The starting design was a 126-residue nanobody directed at the Ureaplasma UPF0122 protein UU142.

Target sequence: MLNKNKRWYLIALYDIYQGLLTTKQCEYFNLHYFKDLSFSEIAELKEISKSAISDCLNKVCDQLLKYEQALLIYEKNKKRNDLYTLINDSELVKKLKDI

Starting design: QVQLVESGGGLVQPGGSLRLSCAASGFGNRSFLYYIMGWFRQAPGQGLEAVAAILPIGTETYYADSVKGRFTISRDNSKNTLYLQMNSLRAEDTAVYYCAADDLTNYSPDVNFQYWGQGTLVTVSS

A model of the two together, with the target as the first chain:
């Protein structure tokens, strides 16, 4: 049931909303979530405190959750994709996913 | 400190319904929105079983196979409350039901429920 890595949900929201984040926020998110750097490794690489990395990533997660609460893009995409599995026309499905 | 208080348990006949509630508080600077919430149960002489879970926004849910189609998890983020609607109850649903929470922004990569309620007893019997 629920043994999922929490990262998949945050990454899904990030894929949708990253254009609303600052360049620095995206950089730190990418280093941690895609490059698998620890906060200590990022802190050393960027020559800043571990707490500064933690504060930045906490703010990013807060913003992503607030964006989804207001916009529901992730949820509506999930519902549409579930419905697409009932459509036996792959070209129509491709067109629907593009809008 | 996060505190979870379950309510709504009781005695019900097979085929009946109950709605469990879990009042959550003590978030400090965080809000209920940051928490993945879940229901767990423990039947007499058995281990703890995950029943259902719900993501912070409240629109994505997970269920054990044994309860799919009968139980519905939901949350009201404006009231800091988690619910479990239990329909078509069976004798094997008899258990102590626990509310649990895990902070999504905890840097652990896996869901690990850190906060637990005291439990509420559900008895399904003729």

Residues are numbered sequentially along each chain, not by an antibody scheme. All structures here were modelled, and the binding outcomes are predictions drawn from them rather than measurements.

The nanobody sat against a largely helical surface. Its CDR1 loop met target K6, D62, L65 and Q69. CDR2 reached target W8, Y9 and the stretch from E68 to K78, while CDR3 gathered around target L2 and K6. Each round tested one swap in the parent sequence, meaning the best design so far.

## Round 1: position 33

Bearing L to I at position 33, the binder was predicted to hold the target about as strongly as before. This CDR1 side chain traded contact with target Q69 for target L65, apparently an even exchange between similar hydrophobic residues. The parent sequence kept leucine.

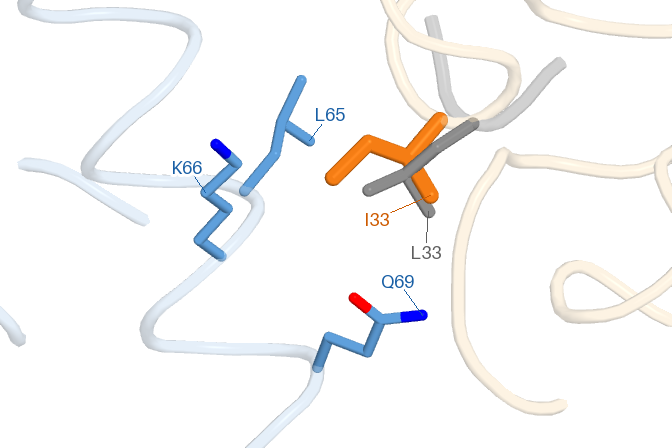
L to I at position 33 beside target L65, K66 and Q69, with the old side chain gray, the new one orange and target residues blue. These views use one predicted model apiece and draw its polar contacts as dashes; the description keeps to bonds found in a majority of the models.

## Round 2: position 104

With L to A at position 104, predicted binding dropped. The CDR3 leucine had nestled among target K6, Y9, L10 and L65, whereas the variant could not be placed reliably. Alanine was probably too short to fill that space, and leucine stayed.

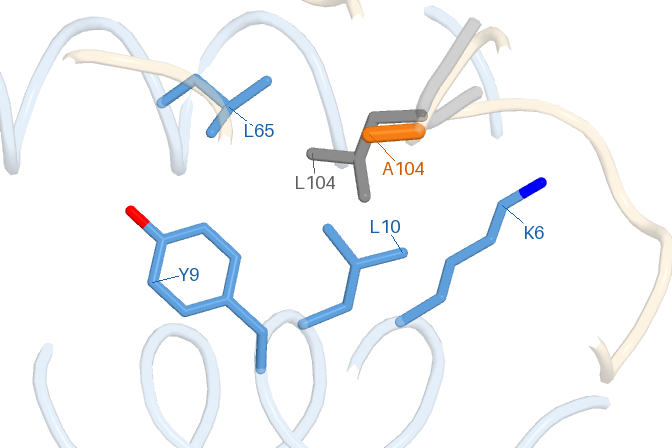
L to A at position 104, with target K6, Y9, L10 and L65.

## Round 3: position 102

For D to Y at position 102, computed binding deteriorated relative to the parent sequence. The CDR3 aspartate had formed a salt bridge with target K6, which a neutral tyrosine cannot do. Lost charge pairing was a plausible cause, although no dependable structure emerged to confirm it. Aspartate was retained.

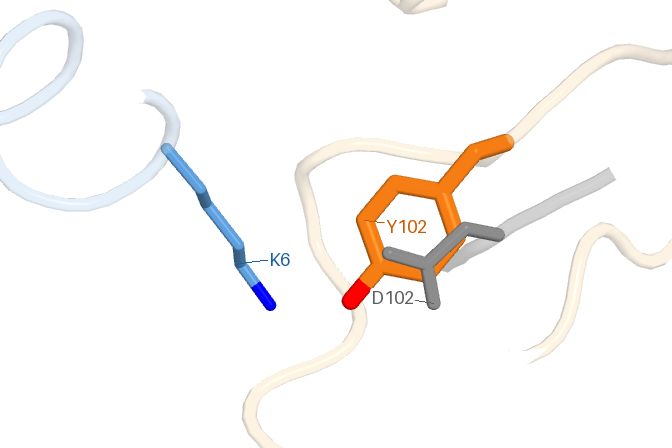
D to Y at position 102, with target K6.

## Round 4: position 55

Given L to F at position 55, the variant was expected to surpass the parent sequence. Both side chains lay against target W8 and Y9 from CDR2, but a phenyl ring may have fitted these aromatic neighbours better. Binder L33 and P56 also gained contact with target L65, and binder T59 added a backbone hydrogen bond to target K78. F55 was carried forward.

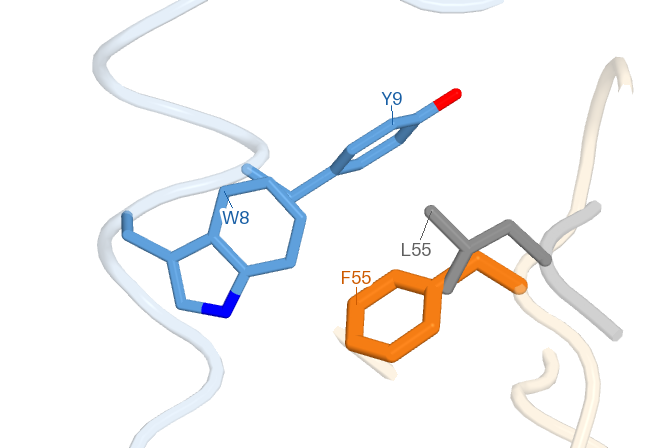
L to F at position 55, with target W8 and Y9.

## Round 5: position 109

The variant with P to S at position 109 was predicted to associate about as readily as the parent sequence. Either residue made the same backbone-to-backbone hydrogen bond from CDR3 to target K6, suggesting that the side chain mattered little. Binder T59 picked up contact with target Y74, but the swap was not kept.

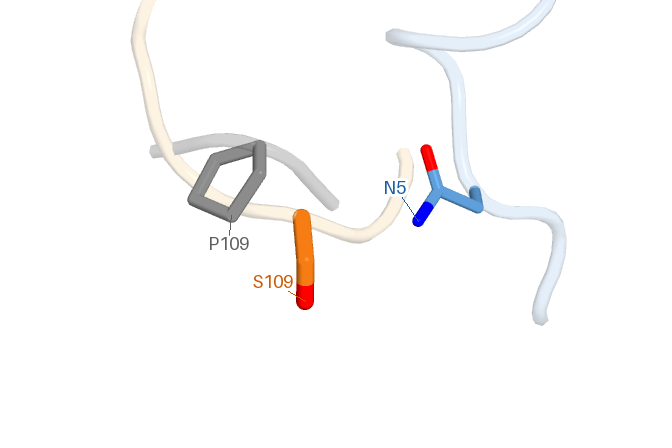
P to S at position 109, with target N5.

## Round 6: position 57

Bearing I to K at position 57, the binder was predicted to bind far less strongly. The CDR2 isoleucine had rested against target L65, E68 and Q69, and the variant found no convincing placement. Despite the acidic E68 nearby, this spot seemed to need a compact nonpolar group. Isoleucine stayed.

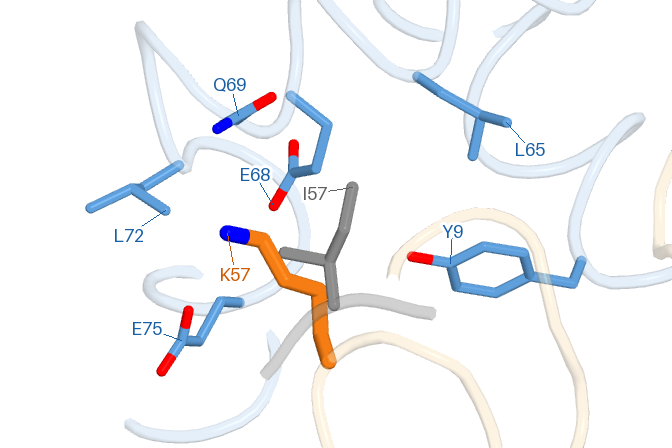
I to K at position 57, with target residues including L65, E68 and Q69.

## Round 7: position 59

With T to I at position 59, modelled binding stayed about level. The CDR2 threonine had hydrogen-bonded to target E75 and K78, while isoleucine simply leaned on those residues and target K79. Contact with their carbon chains may have offset the lost bonds. The parent sequence was unchanged.

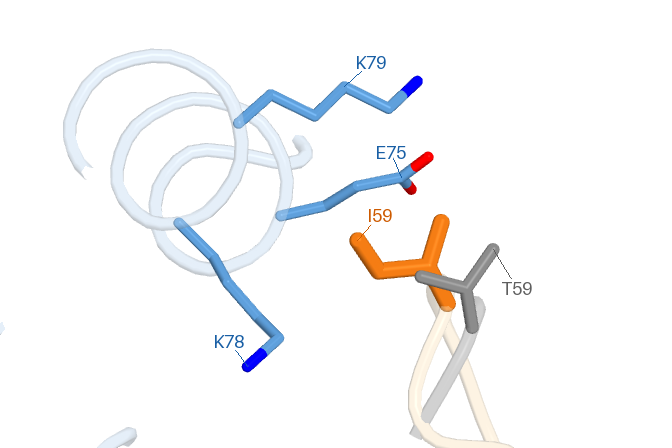
T to I at position 59, with target E75, K78 and K79.

## Round 8: position 110

For D to S at position 110, predicted binding deteriorated. Both CDR3 residues only grazed target K4, N5 and K6, so local contacts did not explain the result. Elsewhere, binder Y107 replaced binder R30 in bonding to target N58, and contacts with target Y9 and L65 were lost. Aspartate, which may have offered longer-range attraction to the target lysines, was retained.

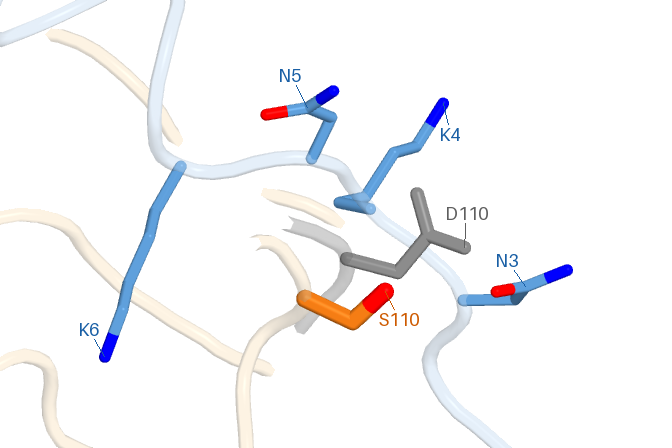
D to S at position 110, with target N3, K4, N5 and K6.

## Round 9: position 111

Given V to Q at position 111, the variant was expected to roughly equal the parent sequence. The CDR3 valine had touched target K6 and shared a backbone hydrogen bond with target K4, but glutamine found no lasting partner. The binder shifted, with its F55 leaving target W8 for N5 and its Y107 bonding to target N3. Gains and losses apparently balanced, and the swap was set aside.

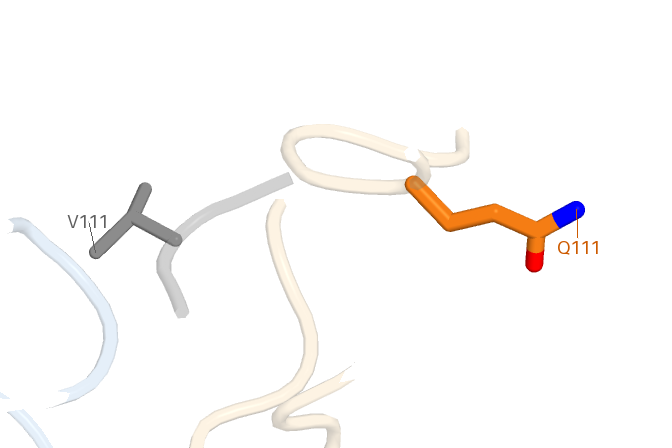
V to Q at position 111, with the old binder laid onto the new pose and no target residue near enough to draw.

## Round 10: position 33

Bearing L to W at position 33, the binder had weaker predicted affinity. Tryptophan kept leucine's contacts with target L65 and Q69 and added E68. However, binder P56 lost target Y9 and L65, and binder R30 lost its hydrogen bond to target N58. The bulky ring may have unsettled its neighbours, and leucine remained.

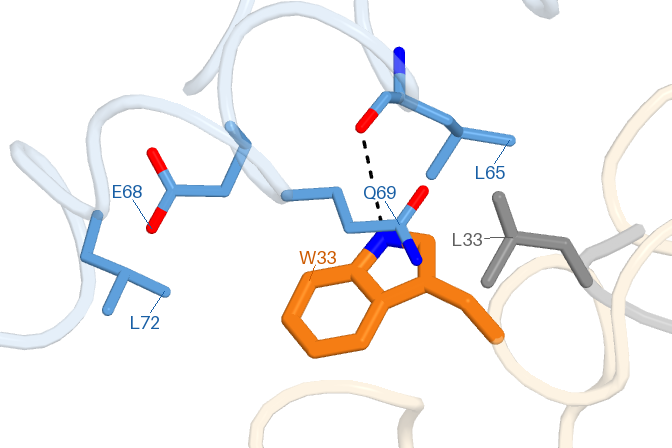
L to W at position 33, with target L65, E68, Q69 and L72.

## Round 11: position 57

With I to R at position 57, computed binding dropped sharply. Isoleucine's fit against target L65, E68 and Q69 gave way to an uncertain pose. As with lysine, a long cationic side chain seemed a poor substitute for hydrophobic contact, so the parent sequence stood.

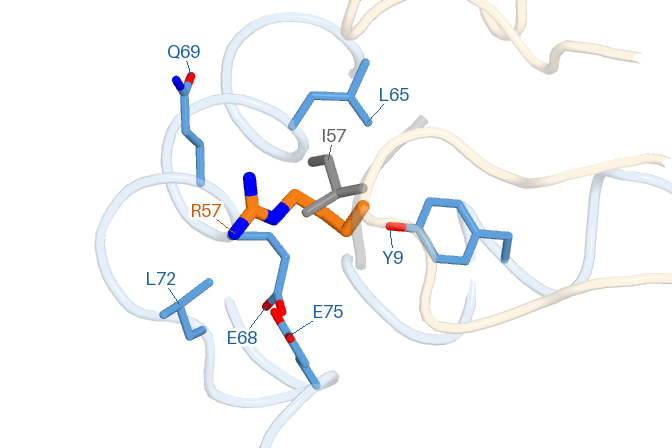
I to R at position 57, with target residues including L65, E68 and Q69.

## Round 12: position 36

For I to P at position 36, predicted binding worsened. The CDR1 isoleucine had lain against target K6, and the variant gave no trustworthy complex. Proline restricts the backbone and lacks an amide hydrogen, so it may have distorted the local structure. The swap was dropped.

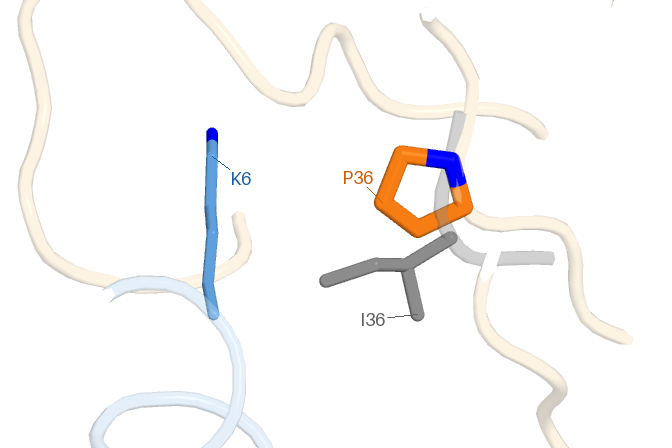
I to P at position 36, with target K6.

## Round 13: position 60

Given E to S at position 60, the variant was expected to fall short of the parent sequence. The CDR2 glutamate had touched target W8, hydrogen-bonded to target Y74 and formed a salt bridge with target K78. The variant's placement was unresolved, but serine presumably lacked the reach and charge for that role. Glutamate stayed.

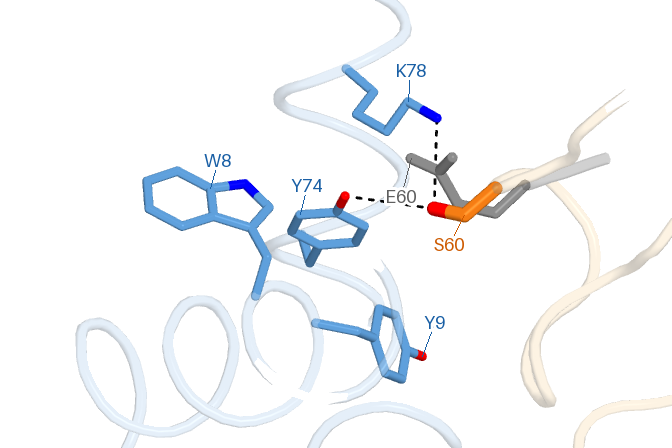
E to S at position 60, with target W8, Y9, Y74 and K78.

## Round 14: position 56

The variant with P to V at position 56 was predicted to associate less readily. Valine preserved proline's contact with target Y9 but not L65, while binder L33 also lost target L65 and binder R30 lost its bond to target N58. Proline's rigidity may have held CDR2 in a useful shape, and it was kept.

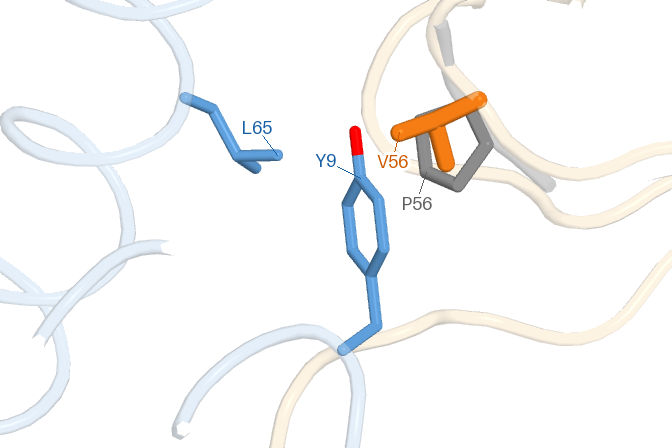
P to V at position 56, with target Y9 and L65.

## Round 15: position 33

Bearing L to K at position 33, the binder was modelled as binding less strongly. Lysine gave up target L65 and only brushed Q69. Binder R30 gained a salt bridge with target D62 but lost its bond to target N58. Together with the isoleucine and tryptophan results, this suggested a preference for a medium aliphatic residue, and leucine stayed.

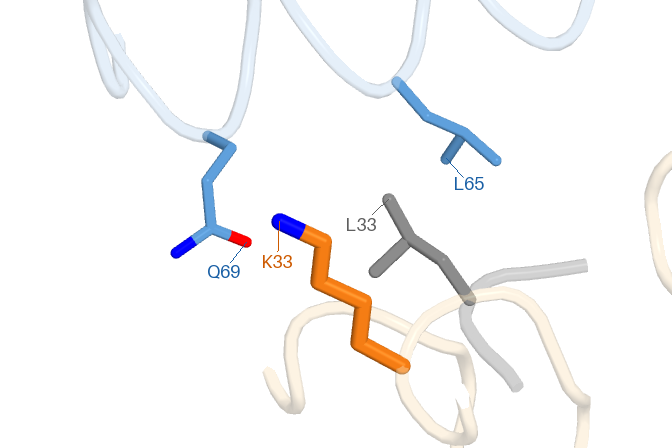
L to K at position 33, with target L65 and Q69.

## Round 16: position 34

With Y to S at position 34, predicted binding rose greatly. In the parent sequence, this CDR1 tyrosine had pressed against target D62 and bonded to the backbone of target N58. Serine instead hydrogen-bonded to D62. Binder R30 gained a salt bridge with that aspartate and further contact with target N58, and binder L104 reached target C61. Removing the ring may have let the surfaces settle closer. S34 joined F55 in the parent sequence.

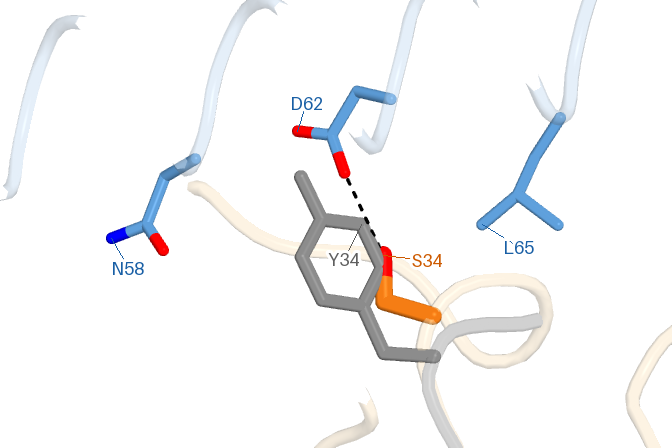
Y to S at position 34, with target N58, D62 and L65.

## Round 17: position 111

For V to D at position 111, computed binding improved. Valine had contacted target L2, K4 and K6, whereas aspartate hydrogen-bonded to the backbone of target M1, L2 and N3 and to the N3 side chain. A carboxylate suits the exposed amide groups at the start of a helix, which could explain why neutral glutamine had brought no gain. Some contacts elsewhere were exchanged, and D111 was carried forward.

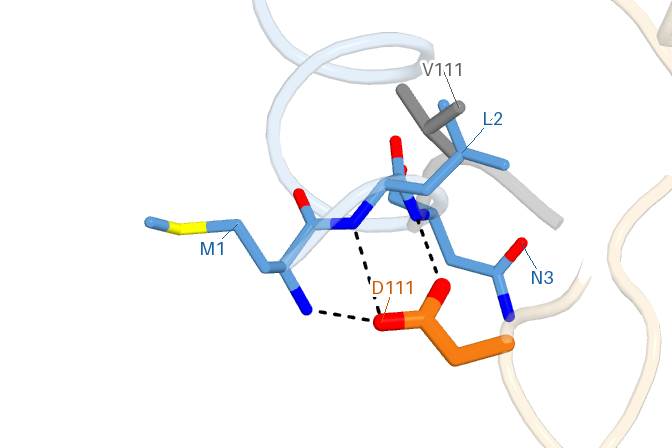
V to D at position 111 beside target M1, L2 and N3, with the old binder laid onto the new pose.

## Round 18: position 113

Given F to I at position 113, the variant was expected to fall far short of the parent sequence. The CDR3 phenylalanine had rested on target L2, which isoleucine scarcely reached. Binder S34 also lost its hydrogen bond to target D62, hinting that the ring helped seat the wider interface. Phenylalanine was retained.

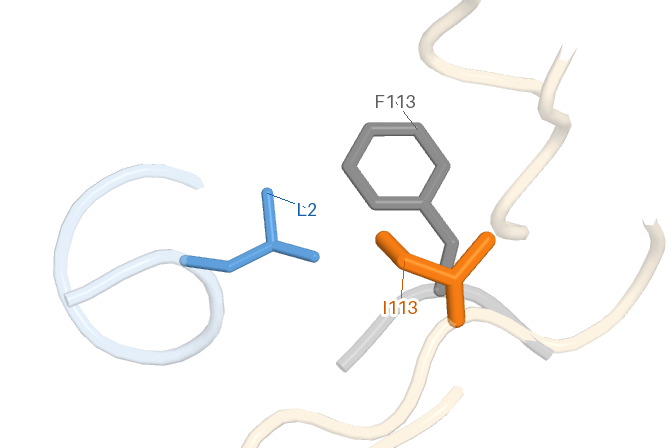
F to I at position 113, with target L2.

## The resulting design

The best design combined L to F at position 55, Y to S at position 34 and V to D at position 111. It was predicted to bind far better than the start, with a confidently modelled interface.

Final sequence: QVQLVESGGGLVQPGGSLRLSCAASGFGNRSFLSYIMGWFRQAPGQGLEAVAAIFPIGTETYYADSVKGRFTISRDNSKNTLYLQMNSLRAEDTAVYYCAADDLTNYSPDDNFQYWGQGTLVTVSS

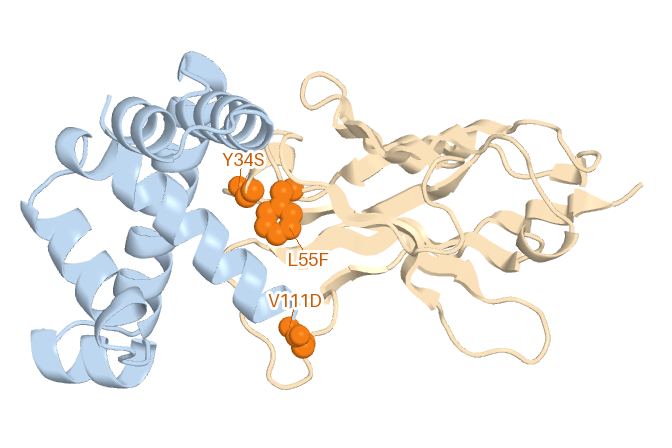
The final complex, with the target pale blue, the binder pale orange and side chains that differ from the start as orange spheres.

## What this target wants

The predictions favored a hydrophobic core: binder L33, P56, I57 and L104 around target L65 and its neighbours, an aromatic F55 beside target Y9, and F113 against target L2. Around it they favored acidic residues with specific partners, namely binder E60 for target Y74 and K78, D102 for target K6, and D111 for the target's N terminus. A small polar residue at binder position 34, alongside R30, suited target D62.

Binder positions 59 and 109 tolerated the swaps tried. The predictions argued most strongly against positive charge at 57 and losing the ring at 113. They also disfavored bulk or positive charge at 33, proline at 36, valine at 56, a shorter side chain at 104, and removing the acids at 60, 102 or 110.